# Fitting a minibinder to a Por secretion sorting domain

A tryptophan, the bulkiest side chain in the site, stands on a strand of our target, the Por secretion system C-terminal sorting domain-containing protein of Reichenbachiella agariperforans. What should a binder offer it and the surface beyond?

Target: MTAEDGVTIQDWLVTVTVEAEEVLSTSEEVAWSFYPNPVHDILKVKSLKEVTVYVMDLNGHQVLSAQKGTALELDVSGLGQGVYLLIVQDDKRIVSHKIVKEN

Starting minibinder, 91 residues: SEEDIPDFFEVEVLEEDIGGDKYIFYARARYGGETFPFIVDMDERKRTMHIRLLSKKAKRKLSRPLRILARLMIRMMRRLARREKRLRARQ

The two are predicted to dock like this:
């Protein structure tokens, strides 16, 4: 695939180009934590401000209902062993964290 | 593949511009300890996404997590589309 040819991701045609090289960058600390990882039954998520969280499999399919709050307990006991994505979202940010489910 | 899934990938939207089915996001990606500003033009009706990266380094570094980036942008766009629909219904 070249940068100007498209690739299909979730039925979207995605193209990428490089523009003028001038970038301002900033760094912000992540305002939440999750544990344990690996997780057996309950994944706890703690945040300074309200977040929406959900879990996706590696194909991008949501496997748990979304939950919203500052102190959440996600019951993953029904999920099979493997790697999943914990998605944490607030007003302007969306973050993907890799998590490992163990039985 | 599990090897292509990053431990951490973040998108922060700084501004959005919405016109009909078209969305422009001015955003930053954080990945591999680095921050990459980018602009993305999305068309909901056509299901097209054009990611405009601002350096060759960004193109090289973001090529592996491209699927995650695209998936997160689709979710962000859909959230905003639902909000826009609610706002128009209130007119």
């Amino acid at each position: 695939m070249t940068a100007e040819d498209g690739v299909t991701i979730q039925d979207w045609l995605v193209t990428v180009t490089v523009e003028a090289e001038e970038v301002l960058s900033t760094s912000e600390e992540v305002a939440w934590s999750f544990y344990p990882n690996p997780v057996h039954d309950i994944l706890k998520v703690k945040s300074l401000k309200e977040v929406t969280v959900y879990v996706m499999d590696l194909n991008g399919h949501q496997v748990l209902s979304a939950q919203k709050g500052t102190a959440l307990e996600l019951d993953v006991s029904g999920l099979g062993q493997g790697v999943y994505l914990l998605i944490v979202q607030d007003d302007k940010r969306i973050v993907s964290h890799k998590i490992v489910k163990e039985n | 593949s599990e090897e292509d899934i990053p431990d951490f990938f973040e998108v922060e939207v700084l501004e959005e511009d919405i016109g009909g089915d078209k969305y422009i996001f001015y955003a930053r990606a954080r990945y591999g300890g680095e921050t990459f500003p980018f602009i993305v033009d999305m068309d909901e009706r056509k299901r097209t996404m054009h990611i405009r990266l601002l350096s060759k380094k960004a193109k090289r570094k973001l090529s592996r997590p491209l699927r995650i980036l695209a998936r997160l942008m689709i979710r962000m766009m859909r959230r905003l589309a639902r909000r826009e629909k609610r706002l128009r219904a209130r007119q």

Every structure and binding outcome here is computed, and none is measured.

The binder's fourth strand pairs with the target backbone from Leu13 to Glu19, just past that tryptophan, Trp12. Its first strand pairs with target Lys92 through Lys98, and its second helix lies against target Ile9, Trp12 and Ile94. Each variant is built on, and compared with, the best design so far: the incumbent.

## 1. R52P, K59L and R71F

Problem: Would R52P, K59L and R71F together compromise the binder's hold?

Solution: Unlikely; the predicted hold stays about the same. Binder Pro52 still touches target Glu19, and Leu59 adds target Val16 to its Val18 contact. In the second helix, Phe71 gains target Ile9, Met56 and Leu85 but gives up arginine's hydrogen bonds to the target backbone. Nonpolar gains may offset polar losses. We keep the starting design.

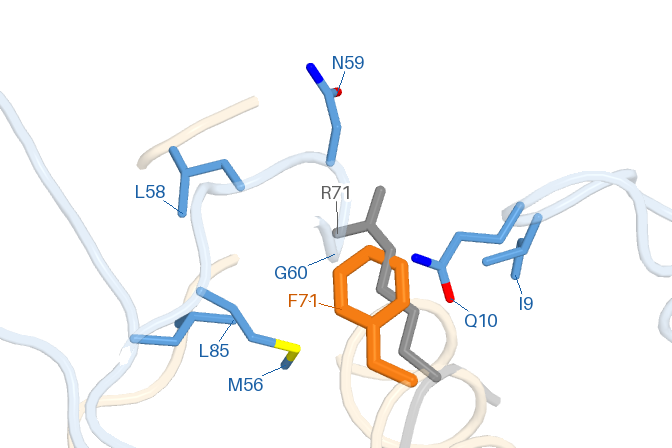
R71F, with the old side chain gray and the new orange, among target residues in blue, including Ile9, Met56 and Leu85. These views use one predicted model apiece and draw its polar contacts as dashes; a bond that most other predictions lack is treated as absent in the text.

## 2. E10S

Problem: Can you tell me whether the E10S variant binds less or more avidly than the incumbent?

Solution: Less avidly, by prediction. Glu10, on the binder's first strand, forms a salt bridge with target Arg93 and rests against Val95. Short, neutral serine cannot supply that bridge, a plausible cause, though the variant cannot be placed reliably on the target.

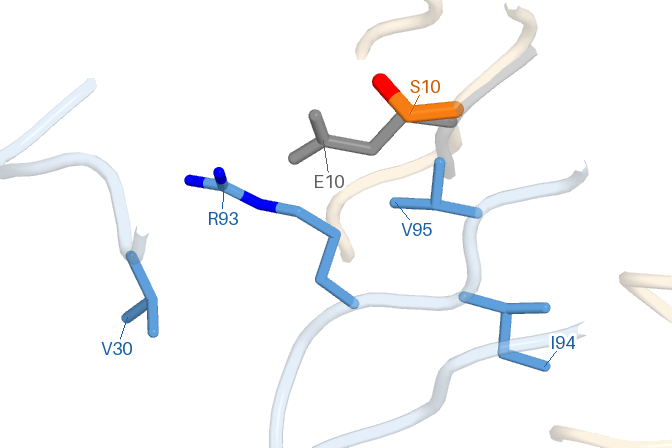
E10S beside target Arg93, Ile94 and Val95.

## 3. R83E

Problem: Does R83E hurt binding?

Solution: No, it is predicted to help, and we carry it forward. Neither side chain at this second-helix position steadily touches the target. Nearby, binder Arg75 and Arg79 gain contacts with target Gly60 and Tyr54 while other contacts lapse, so the benefit is presumably indirect.

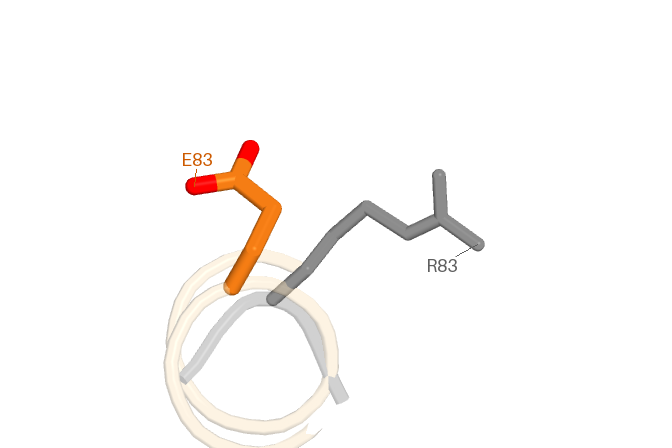
R83E, with the old binder laid onto the new pose and no target residue near enough to draw.

## 4. M49I

Problem: Is the M49I variant a poorer binder than the incumbent?

Solution: No, it is a far better one in the model, and becomes the incumbent. On the fourth strand, Met49 touches target Val14; Ile49 touches both Val14 and Trp12, keeping the backbone bonds to target Leu13 and Thr15. Beta-branched isoleucine favors strands, so it may steady the pairing while covering this nonpolar patch. Binder His50 also gains a hydrogen bond to target Thr15.

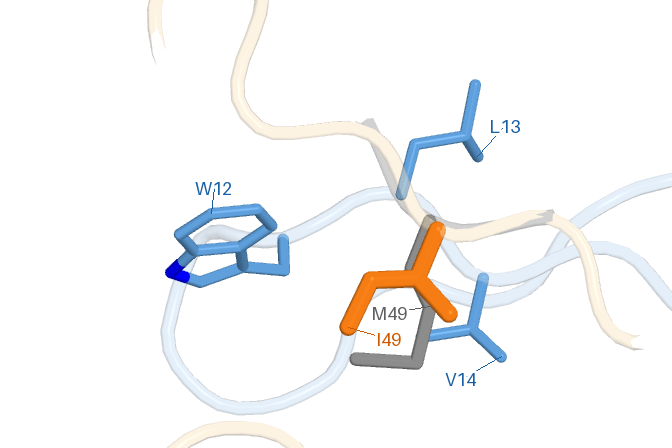
M49I beside target Trp12, Leu13 and Val14.

## 5. E12R

Problem: Will E12R let the binder engage the target more strongly?

Solution: No, about as strongly, as computed. First-strand Glu12 only grazes target Lys92 and Arg93, while its replacement lies against Arg93. With no salt bridge to break, reversing the charge apparently costs little. The incumbent stays.

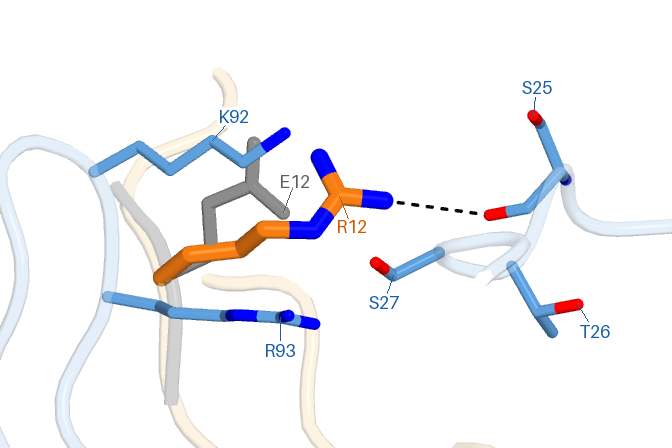
E12R near target Thr26, Lys92 and Arg93.

## 6. F9L

Problem: Would F9L loosen the binder's hold?

Solution: Yes, the predicted hold is far weaker. Either residue bonds the first strand's backbone to target Ser96, so direct contacts do not explain the drop. Elsewhere, binder Glu2 and His50 lose hydrogen bonds to target Lys98 and Thr15.

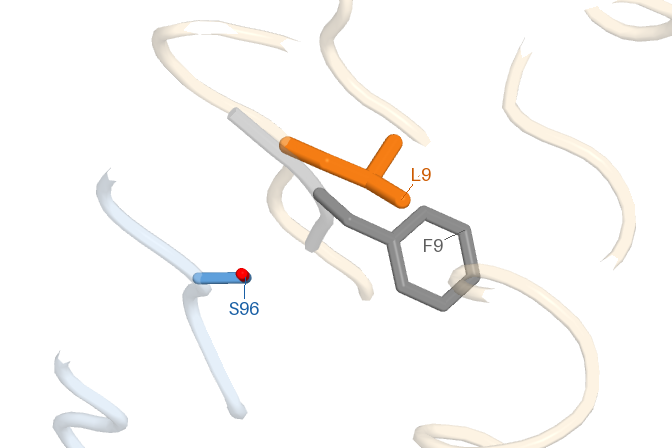
F9L opposite target Ser96.

## 7. I5V, F8E and L54K

Problem: Does the variant with I5V, F8E and L54K bind less or more avidly than the incumbent?

Solution: Less avidly in the model, and its pose shifts. Binder Val5 keeps isoleucine's contacts and adds target Leu85. Lys54, in a binder loop, turns a glancing contact with target Glu19 into a salt bridge. Binder Glu8 hydrogen-bonds to target His97 but loses phenylalanine's packing against Val30 and Val95. That loss may outweigh the gains, though this variant cannot separate them.

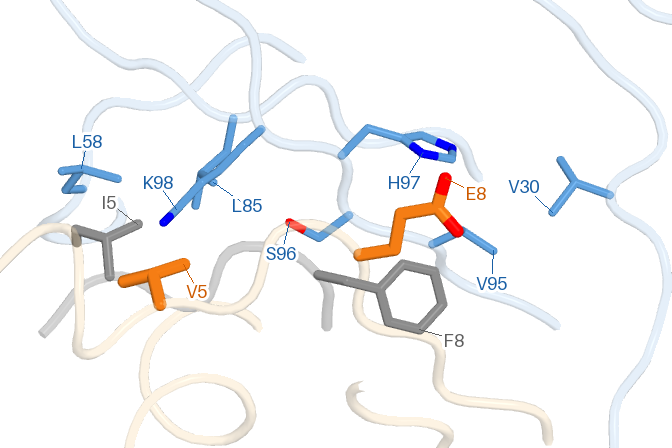
I5V and F8E near target Val30, Leu58, Val95, His97 and Lys98.

## 8. R71P

Problem: Is R71P harmful to binding?

Solution: Yes, predicted binding suffers. Binder Pro71 keeps arginine's contact with target Gln10 and adds Ile9. But proline lacks the backbone hydrogen that a helix relies on, and may distort the second helix.

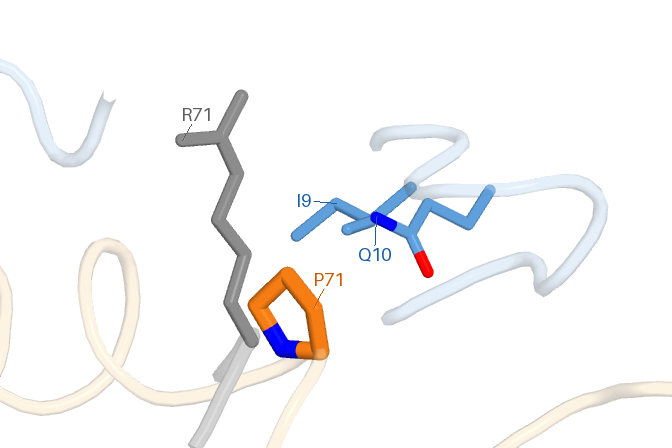
R71P near target Ile9 and Gln10, with the old binder laid onto the new pose.

## 9. F8E

Problem: Does F8E alone make a poorer binder than the incumbent?

Solution: Yes, a far poorer one by prediction. First-strand Phe8 covers target Val30, Val95 and His97, whereas glutamate keeps only His97. A charged group probably suits those valines badly, which also makes this change the likely liability in variant 7.

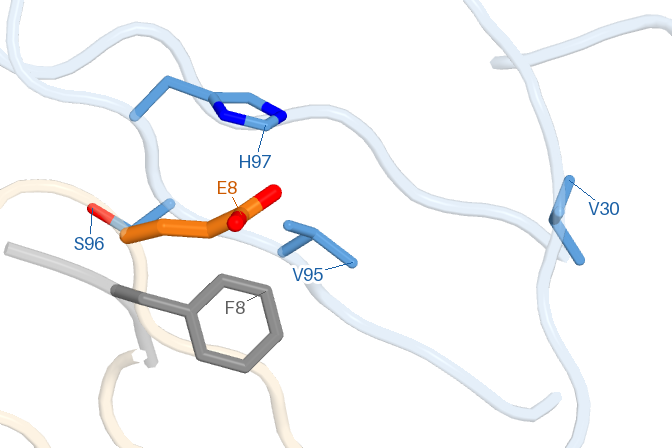
F8E beside target Val30, Val95 and His97.

## 10. D43K

Problem: Will D43K strengthen the binder's grip?

Solution: No, the modelled grip is about equal, and the incumbent stays. Aspartate and lysine alike only brush target Trp12 from the third strand, so charge seems to matter little here.

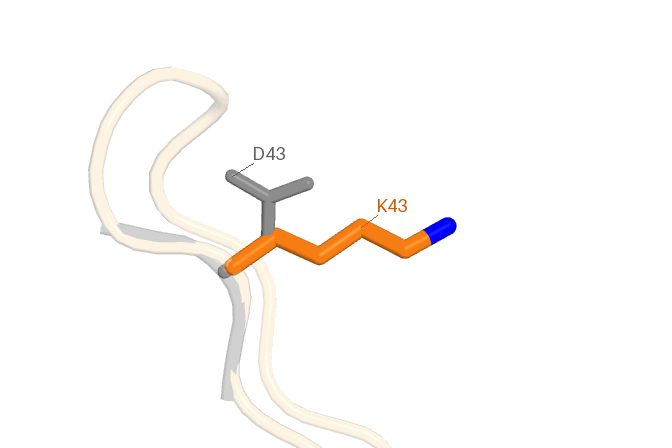
D43K, with no target residue close enough to draw.

## 11. F9L, E12R and L54K

Problem: Would combining F9L, E12R and L54K compromise the hold?

Solution: Unlikely; the hold is predicted to tighten, and all three enter the incumbent. Binder Leu9 keeps the backbone bond to target Ser96, and binder Arg12 settles against target Arg93. Where binder Leu54 hardly reaches the target, Lys54 lies along target Glu21, Glu22 and Val23, and binder Arg52 gains a salt bridge to target Glu19. Lysine plausibly suits this acidic loop, but no variant isolates it. Notice that F9L, so costly alone, is tolerated in this company.

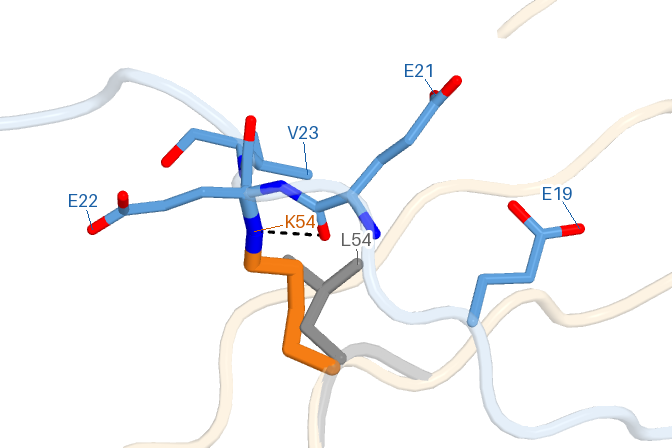
L54K beside target Glu19, Glu21, Glu22 and Val23.

## 12. D7W, E10Y and I51A

Problem: Would you say the variant with D7W, E10Y and I51A binds less or more avidly?

Solution: Far less avidly, as computed, with no dependable placement on the target. The changes remove the acids that bridge to target Lys98 and Arg93, and trim the fourth-strand side chain that meets target Val16. Any of these could contribute.

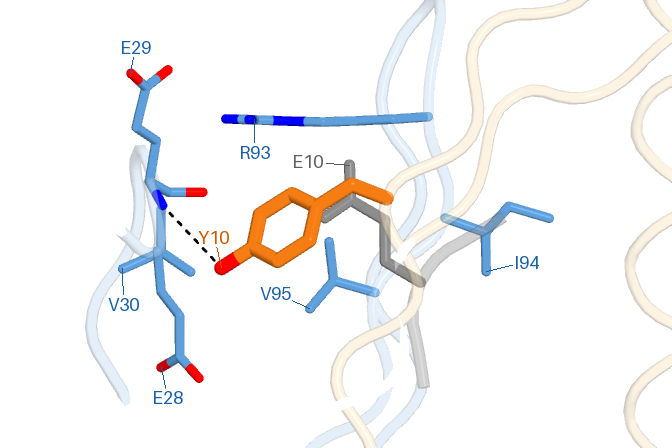
E10Y near target Glu28, Val30, Arg93 and Val95.

## 13. M76G

Problem: Does M76G hurt binding?

Solution: No, predicted binding is essentially unchanged. Second-helix Met76 lies against target Ile94, Val95 and Ser96, while glycine scarcely reaches Ile94. This packing appears dispensable, though the incumbent keeps it.

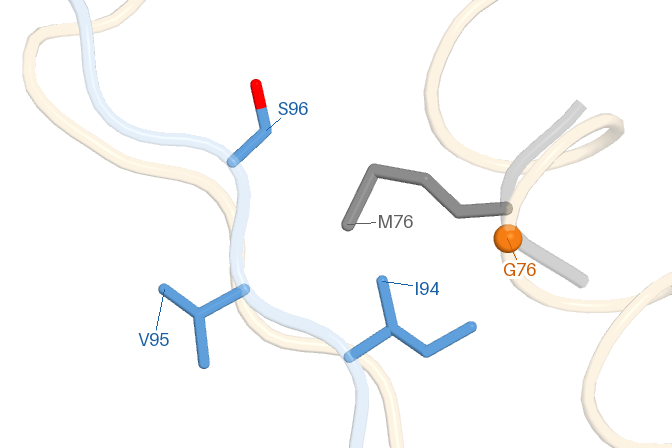
M76G opposite target Ile94, Val95 and Ser96.

## 14. R79Q

Problem: Is the R79Q variant a poorer binder?

Solution: No, it is modelled as equivalent, and is not adopted. From the second helix, glutamine preserves arginine's hydrogen bonds to target Tyr54 and Gln89 and its contact with Ile94, suggesting that the charge is unnecessary.

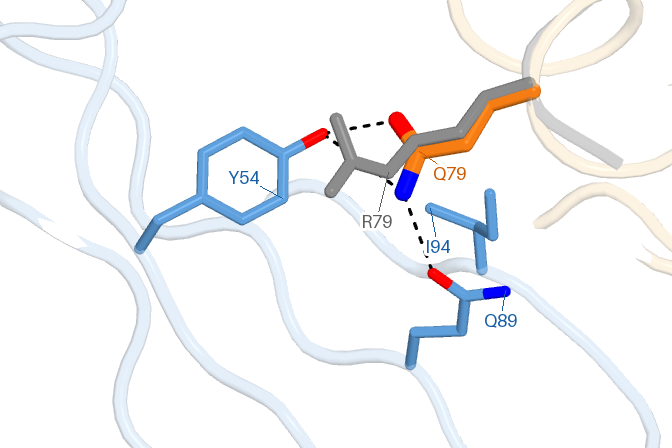
R79Q beside target Tyr54, Gln89 and Ile94.

## 15. R67I

Problem: Will R67I make the binder engage more strongly?

Solution: No, the expected strength is about the same, so the incumbent stands. Second-helix Arg67 leans on target Ile9, which isoleucine only skims. A greasier side chain probably gains little when it falls short of its partner.

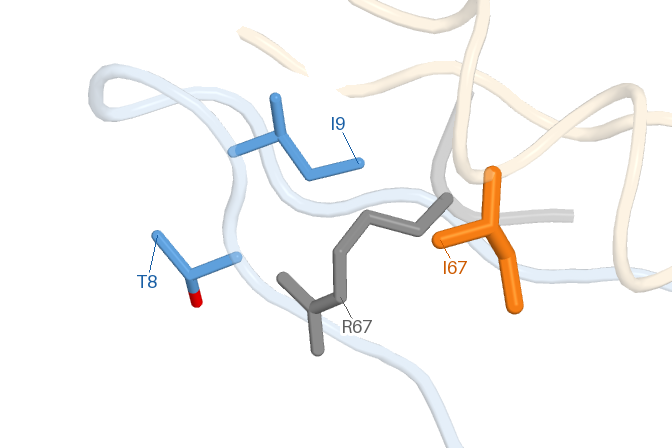
R67I near target Thr8 and Ile9.

## 16. E10R

Problem: Would E10R compromise the binder's hold?

Solution: Yes, severely, according to the prediction. Binder Arg10 still touches target Arg93 and Val95, but the salt bridge gives way to neighboring positive charges. Together with E10S, this suggests that losing the attraction hurts and adding repulsion hurts more.

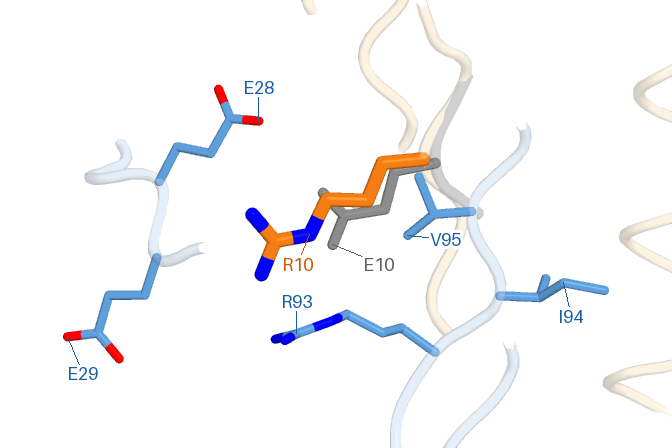
E10R beside target Glu28, Arg93 and Val95.

## What this target wants

The overall best is variant 11, which carries F9L, E12R, M49I, L54K and R83E and is predicted to bind far better than the start.

Final design: SEEDIPDFLEVRVLEEDIGGDKYIFYARARYGGETFPFIVDMDERKRTIHIRLKSKKAKRKLSRPLRILARLMIRMMRRLAREEKRLRARQ

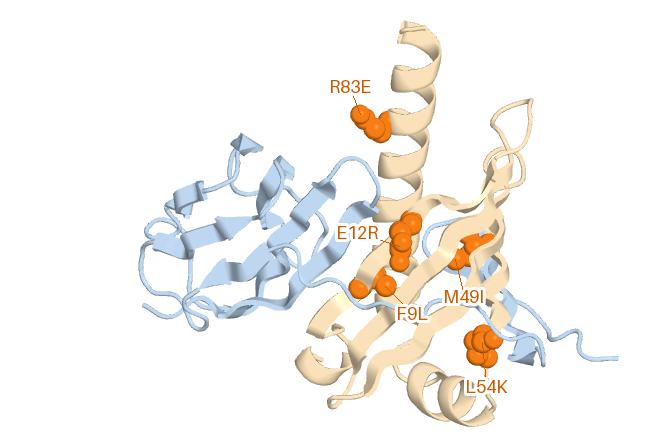
The final complex, with the target pale blue, the binder pale orange and side chains that differ from the start as orange spheres.

The predictions favor a binder that pairs two strands with the target's backbone and matches the side chains alongside. On the first strand, they favor aromatic Phe8 against target Val95 and His97, and acidic Glu10 facing target Arg93. On the fourth, they favor branched, nonpolar Ile49 against target Trp12 and Val14. Binder Glu83 seems to help indirectly, while binder Lys54 at the acidic loop has support only in combination.

The second helix tolerates the changes tried at 67, 76 and 79. The predictions advise against proline at binder position 71, glutamate at 8, serine or arginine at 10, and leucine at 9 on its own.